Student: A tyrosine on one of the target's helices lies against several binder side chains at once. The target is a SEL1-like repeat protein from Alphaproteobacteria, possibly just one domain of it.

Its sequence is: MLKSIIRNSILSVGLFMTIGSLANASTHDMIPNIDDQKIVDFEYFERKQDRCLEAFSRSEFEVAFAICTPLAKIGFRDAQLVTGLLYAYGEGTDKNLQRAKIWLMEALKNGREDAAQALSEFGMD

The starting binder, a 66-residue minibinder, is: QENLLDELDEEIEDELLEEFLERYREIRESGSMSKEEFEELMDELMEQFMALVAKNREKRRRRAAA

This is the structural model for those sequences.
């Protein structure tokens, strides 16, 4: 289990949640700005999404599957589209039309309108 | 029989993604860290995940070839 690798973090989270000491005035200066953290996450995942799309465009489908699927799970719509297409064609993974439909519908919901064309082409409505 | 193997492969894929998300959450919850520290931990996580995906694909290919 991955929890055994970061066991100290688990203990800290539990203690942190029970104490509720984050409202201390001195801690506001030490607490990272949530907007700055979102920017760091976005920059990292945007670069990985570029790699996901590049791998797909170069037909490196095993690499695309490995990079795109965690990004799709986090919620990145371009990776959701690619992941759906990979399942639909059985590239980089075994063909699975049920999973393809799930990911293509998520991409569509998140604004990738071209996912509707893929859904129609595979008879997924 | 083939349906059972397909279901096992799907379960393994789901487990790999759930482990990835759990480890990402743990990195996020470990407290304040520099941009460089975050990127290093995430690169390690991505490399481990990619290696596990590749290992699962190789096992699948060997099973299909038998």
């Amino acid at each position: 289990m991955l929890k055994s690798i970061i066991r100290n973090s688990i203990l800290s989270v539990g203690l942190f949640m029970t104490i509720g000491s984050l409202a201390n005035a001195s801690t506001h200066d030490m607490i990272p700005n949530i907007d700055d953290q979102k920017i760091v996450d976005f920059e990292y995942f945007e670069r990985k999404q570029d790699r996901c799309l590049e791998a797909f465009s170069r037909s490196e489908f095993e690499v695309a599957f490995a990079i795109c699927t965690p990004l799709a799970k986090i919620g990145f719509r371009d990776a959701q589209l690619v992941t759906g297409l990979l399942y639909a064609y059985g590239e980089g993974t075994d063909k699975n039309l049920q999973r393809a439909k799930i990911w293509l519908m998520e991409a569509l919901k998140n604004g990738r309108e071209d996912a509707a064309q893929a859904l129609s082409e595979f008879g997924m409505d | 029989q083939e349906n059972l193997l397909d279901e096992l492969d799907e379960e393994i894929e789901d487990e790999l993604l759930e482990e990835f998300l759990e480890r990402y959450r743990e990195i996020r919850e470990s407290g304040s860290m520099s941009k460089e520290e975050f990127e290093e931990l995430m690169d390690e996580l991505m490399e481990q995940f990619m290696a596990l995906v590749a290992k699962n694909r190789e096992k699948r290919r060997r099973r299909a070839a038998a």

Tutor: That is target Y44, which meets the binder's second helix. The first helix runs past target P70, K73, I74 and R99. All structures and changes in binding here are computed predictions, unconfirmed by measurement. Each trial is compared with the reference, the best design so far.

Student: The first trial is Y24F+M50I. Binder Y24 hydrogen-bonds to target D41 and rests on F45 and I74, while binder M50 lies against target A66 and I67. What happens?

Tutor: The modelled interface deteriorates sharply, leaving no reliable pose. The lost hydroxyl or the stiffer, branched isoleucine could be responsible, but this pair cannot tell us which.

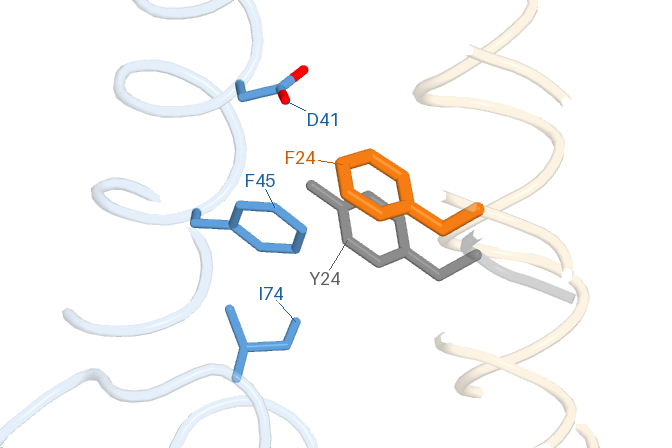
Y24F overlaid on the reference pose near target D41, F45 and I74, with the old side chain gray, the new one orange and target residues blue. These views use one predicted model apiece and draw its polar contacts as dashes; the description keeps to bonds found in a majority of the models.

Student: And L21M+R28M? Binder L21 touches target K73, and binder R28 forms a salt bridge with target D41.

Tutor: There is a large deterioration, and the binder has no dependable placement. Methionine cannot make that salt bridge, which may matter, though neither swap is isolated here.

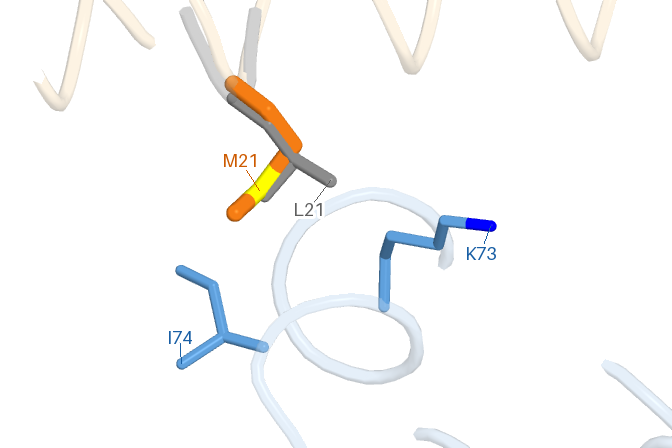
L21M overlaid on the reference pose, with target K73 and I74.

Student: Binder E39 leans on target Y44 and pairs with R47. What does E39A do?

Tutor: The modelled interface deteriorates severely, with no trustworthy pose. Alanine has neither the charge to pair with arginine nor the length to cover much of the tyrosine, so it probably gives up both contacts.

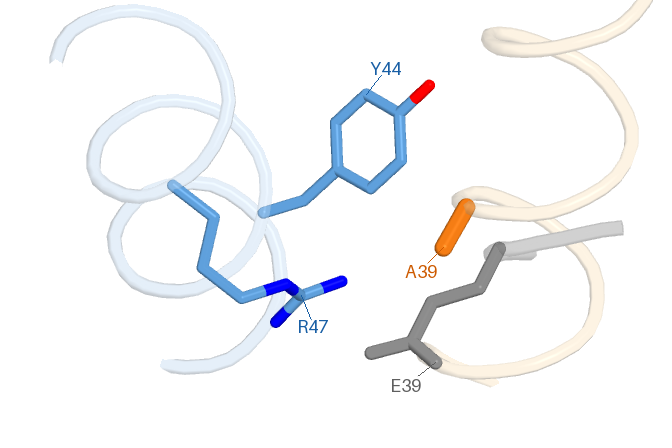
E39A overlaid on the reference pose, with target Y44 and R47.

Student: What about F38H? Binder F38 sits against target V40, D41 and Y44.

Tutor: It deteriorates greatly, and the docking becomes uncertain. Histidine is smaller and more polar, so I infer that the valine and tyrosine here are better served by a hydrophobic ring.

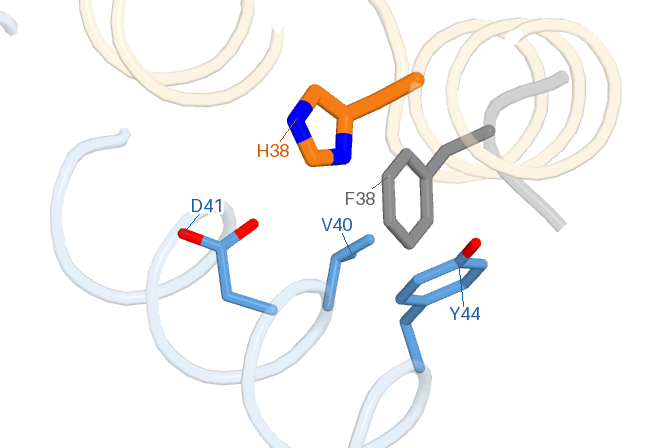
F38H with target V40, D41 and Y44.

Student: Next is E26Q+F49L. Binder E26 has no consistent target contact, and binder F49 covers target A66 and P70.

Tutor: A steep deterioration follows, without a credible pose. Suspicion falls on position 49, since it touches the target and aromatic rings pack well against proline, but E26Q is not ruled out.

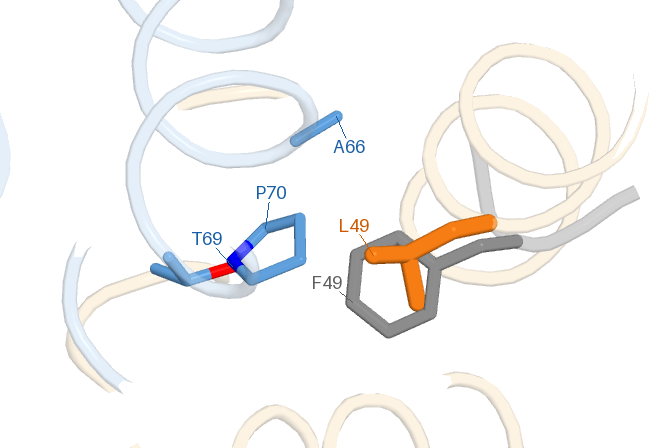
F49L overlaid on the reference pose, with target A66, T69 and P70.

Student: How about E22S+E39V? Binder E22 makes no lasting contact, while E39 has those links to target Y44 and R47.

Tutor: The modelled interface deteriorates heavily, and no convincing pose remains. Valine, like alanine, removes the charge facing target R47, which fits a need for that salt bridge. Both new residues also favor helices less than glutamate, so the blame may be shared.

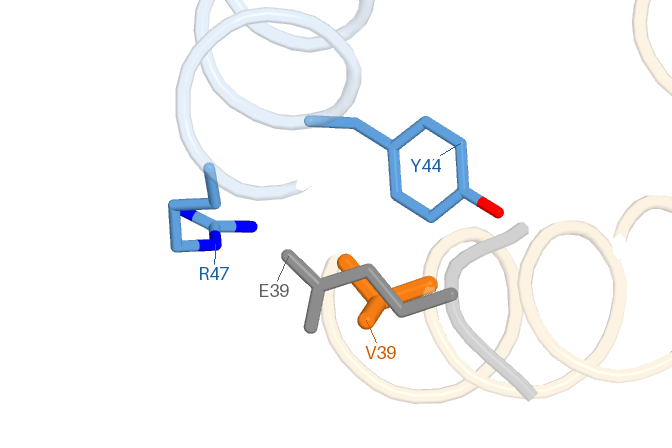
E39V with target Y44 and R47.

Student: What does F49I do alone, replacing the binder's ring over target A66 and P70?

Tutor: It causes a large deterioration, with the binder's position left in doubt. This time position 49 is isolated. A branched aliphatic side chain seems a poor substitute for a flat face against the proline.

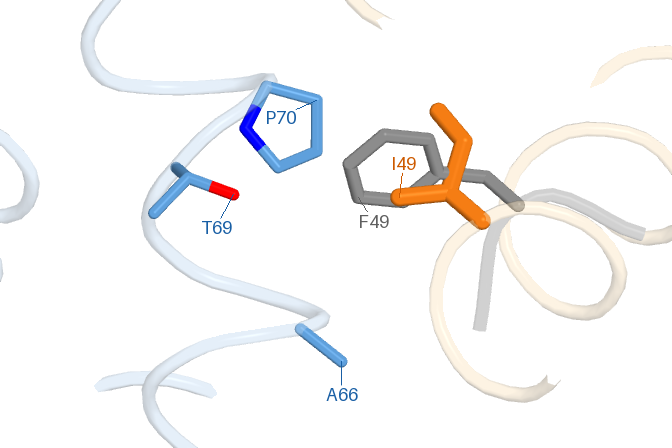
F49I overlaid on the reference pose, with target A66, T69 and P70.

Student: Then M46F. Binder M46 is in contact with target I67 and P70.

Tutor: The modelled interface improves, and this design becomes the reference. F46 reaches target Y44, F45 and K48 while keeping P70, so the broader ring probably fills the space between two target helices more fully. Elsewhere, binder R57 gains a salt bridge to target E62, and binder E18 loses one to target K73.

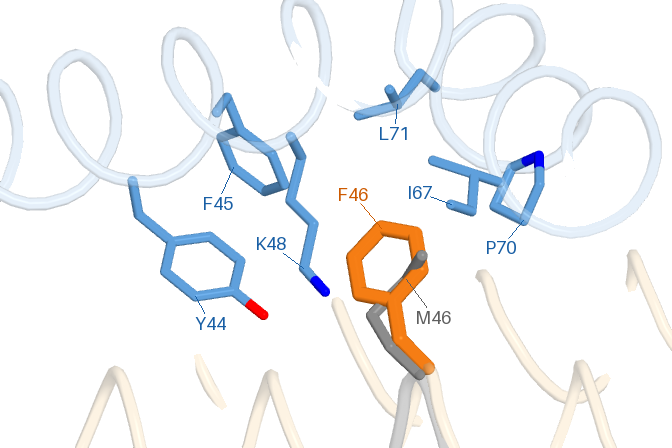
M46F with the old binder overlaid on the new pose, showing target Y44, F45, K48, I67, P70 and L71.

Student: With F46 in place, what about L21M alone? The binder's leucine touches target K73.

Tutor: Here the modelled interface improves, so M21 is carried forward too. It keeps target K73 and adds I74, plausibly because a longer, flexible chain can reach that second hydrophobic surface. This casts suspicion on R28M in the earlier pair, although the background differs.

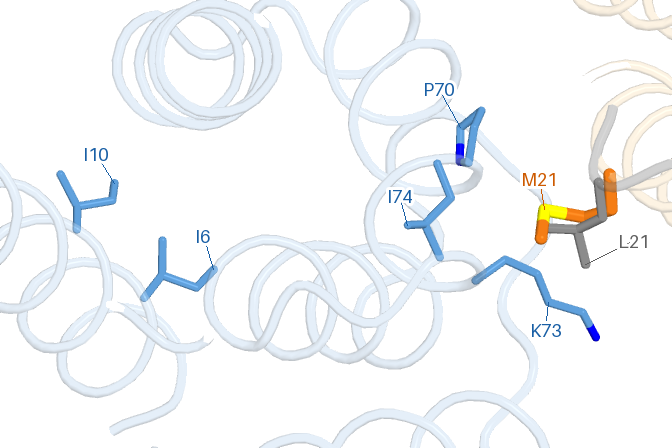
L21M with target I6, I10, P70, K73 and I74.

Student: And R28M alone? In this reference, binder R28 only grazes target D35.

Tutor: The modelled interface deteriorates drastically and has no reliable pose. So faint a contact does not explain that. A positive charge near this acidic stretch of the target might help in this design, but that is speculation.

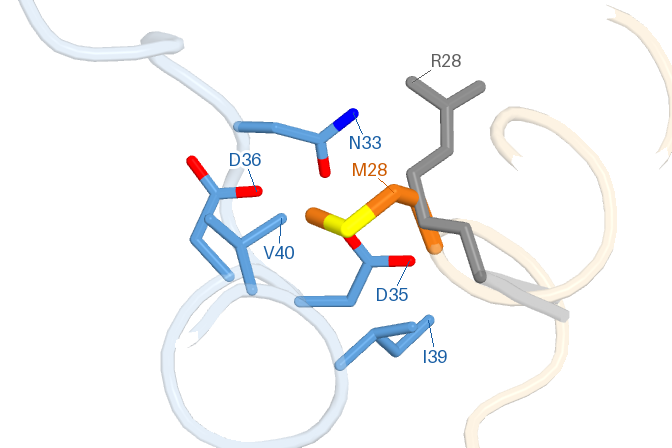
R28M overlaid on the reference pose, with target N33, D35, D36, I39 and V40.

Student: Binder R61 now forms a salt bridge with target E62. How does R61K fare?

Tutor: The modelled interface is essentially unchanged, and the reference stays. Lysine makes the same bridge, suggesting that either positive side chain serves. Binder E10 gains a backbone hydrogen bond with target R99, while binder R57 loses its bond to the backbone of target G92.

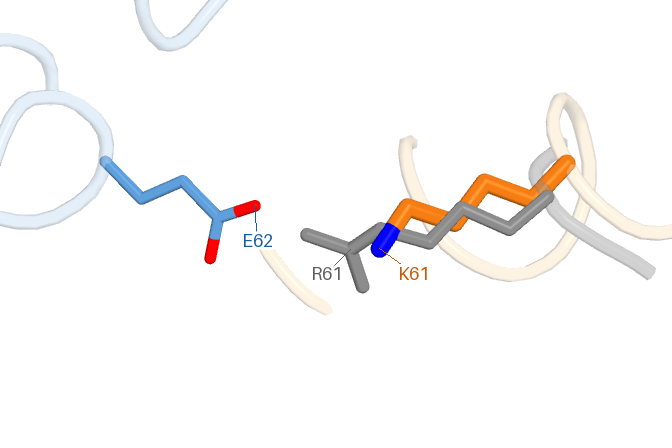
R61K with target E62.

Student: What about M21E, where the binder's methionine lies on target K73 and I74?

Tutor: The modelled interface deteriorates. E21 still touches target K73, but forms no salt bridge and loses I74. Binder F46 picks up target F45, yet binder E13 loses target F65 and T93, and binder M50 loses target I67. Despite the nearby lysine, this spot appears to favor hydrophobic packing over a matching charge.

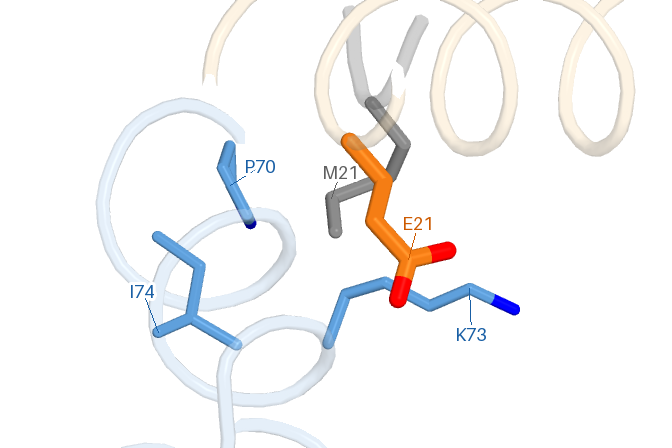
M21E with target P70, K73 and I74.

Student: Next comes F49H+R57M. Binder F49 covers target A66 and P70. Binder R57 lies against target E62 and G92, with a salt bridge to the first and a hydrogen bond to the backbone of the second.

Tutor: The modelled interface improves, making this the new reference. H49 keeps both contacts, M57 rests on target E62 and T93, and binder V53 gains target A66. Histidine retains a flat ring, which leucine and isoleucine lack, and methionine may replace polar contacts with useful packing. Neither swap can be credited separately.

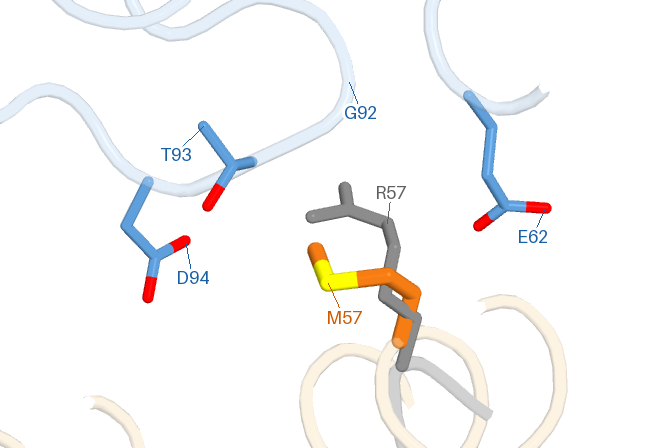
R57M with target E62, G92, T93 and D94.

Student: And M50E+R61K? Binder M50 touches target A66 and I67, and binder R61 pairs with target E62.

Tutor: The modelled interface holds about level, so neither swap is kept. Both new residues preserve the old contacts, glutamate perhaps through the nonpolar part of its chain. Binder Y24 and R28 regain their polar links to target D41, and binder M42 a backbone hydrogen bond with target Y44, without a net benefit.

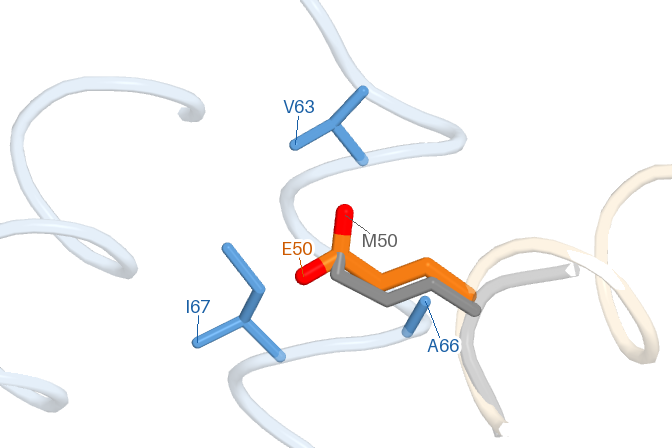
M50E with target V63, A66 and I67.

Student: Binder E18 now just brushes target K73. What follows from E18D?

Tutor: There is little change in the modelled interface, and the reference stands. The shorter aspartate has no regular target contact, but there was probably little to lose. Binder M57 slips off target E62, while binder E10 gains a backbone hydrogen bond with target R99.

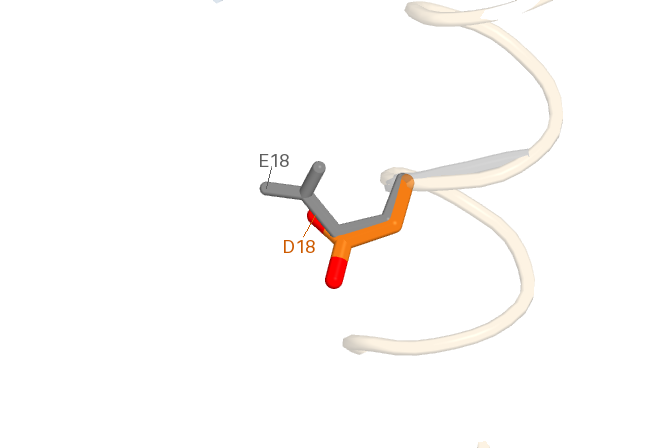
E18D with the old binder overlaid on the new pose and no target residue close enough to draw.

Student: What about Y24K? In this reference, binder Y24 rests on target F45 and I74.

Tutor: The modelled interface deteriorates markedly, and no dependable pose emerges. A slender, charged lysine likely covers those hydrophobic residues poorly. Phenylalanine also fared badly here, though alongside M50I, so we cannot assume that any aromatic ring would do.

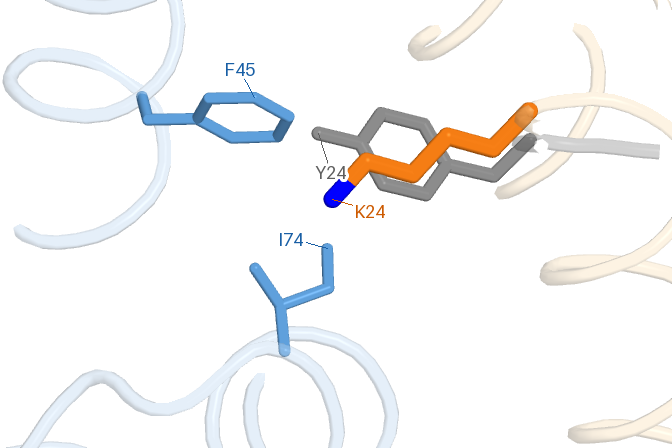
Y24K overlaid on the reference pose, with target F45 and I74.

Student: How does R28M behave on the current reference, where binder R28 has no persistent target contact?

Tutor: This time the modelled interface hardly changes, and the swap is not kept. M28 settles against target D41. The same swap was very costly before F49H+R57M, so that pair may make the binder more tolerant, though the contacts do not show how.

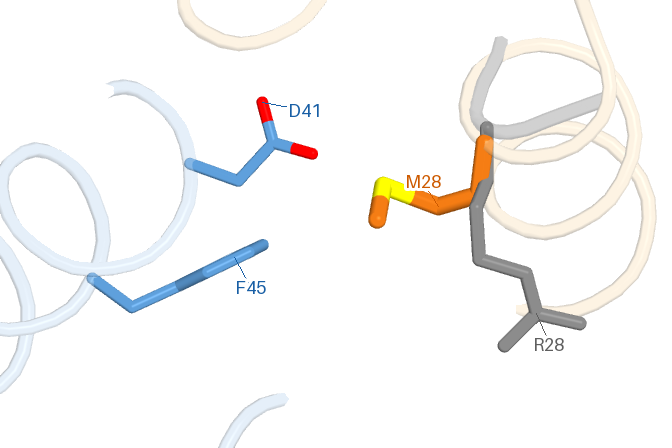
R28M with target D41 and F45.

Student: And M50E by itself, replacing the binder's methionine on target A66 and I67?

Tutor: The modelled interface stays much the same, so M50 remains. E50 keeps both contacts, suggesting that an unbranched chain can serve here even with a charged tip. Binder Y24 gains a hydrogen bond to target D41 but loses I74, and binder R28 contacts target Q37 and pairs with D41.

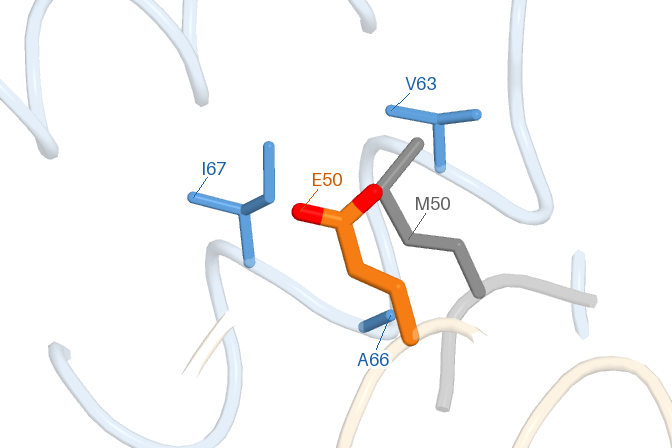
M50E with target V63, A66 and I67.

Student: Which design is best overall?

Tutor: The one carrying L21M+M46F+F49H+R57M. Its modelled interface improves greatly on the start and is predicted with confidence.

Its sequence is: QENLLDELDEEIEDELLEEFMERYREIRESGSMSKEEFEELMDELFEQHMALVAKNMEKRRRRAAA

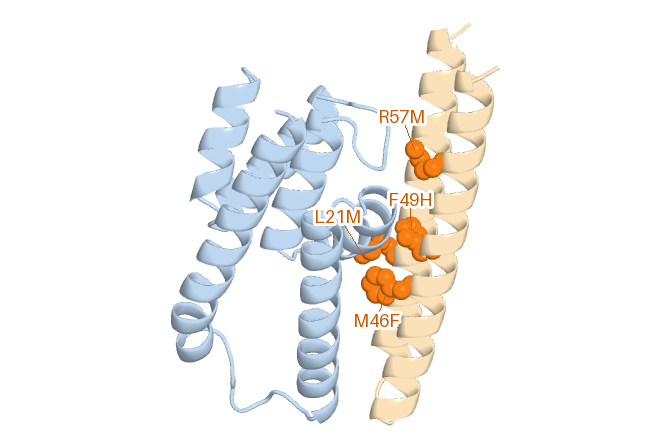
The final complex, with the target pale blue, the binder pale orange and side chains that differ from the start as orange spheres.

Student: So what does this target want from a binder?

Tutor: The predictions favor broad hydrophobic coverage of target Y44, F45, P70 and I74. On the binder, that means phenylalanine at 38 and 46, tyrosine at 24 and methionine at 21. They also favor a flat ring at 49, over target A66 and P70, with histidine supported only together with M57.

Around that core, they favor glutamate at binder position 39, facing target R47. Binder D43 pairs with target K48, and binder E13 and D14 with target R99, in both the starting and final models, though no trial tests them. There is some freedom at binder positions 18, 50 and 61, which accept aspartate, glutamate and lysine respectively.

The predictions argue against short, uncharged side chains at binder position 39, histidine at 38, branched aliphatics at 49, lysine at 24 and glutamate at 21. They also advise caution in removing the arginine at binder position 28, because the predicted cost depends on the rest of the design.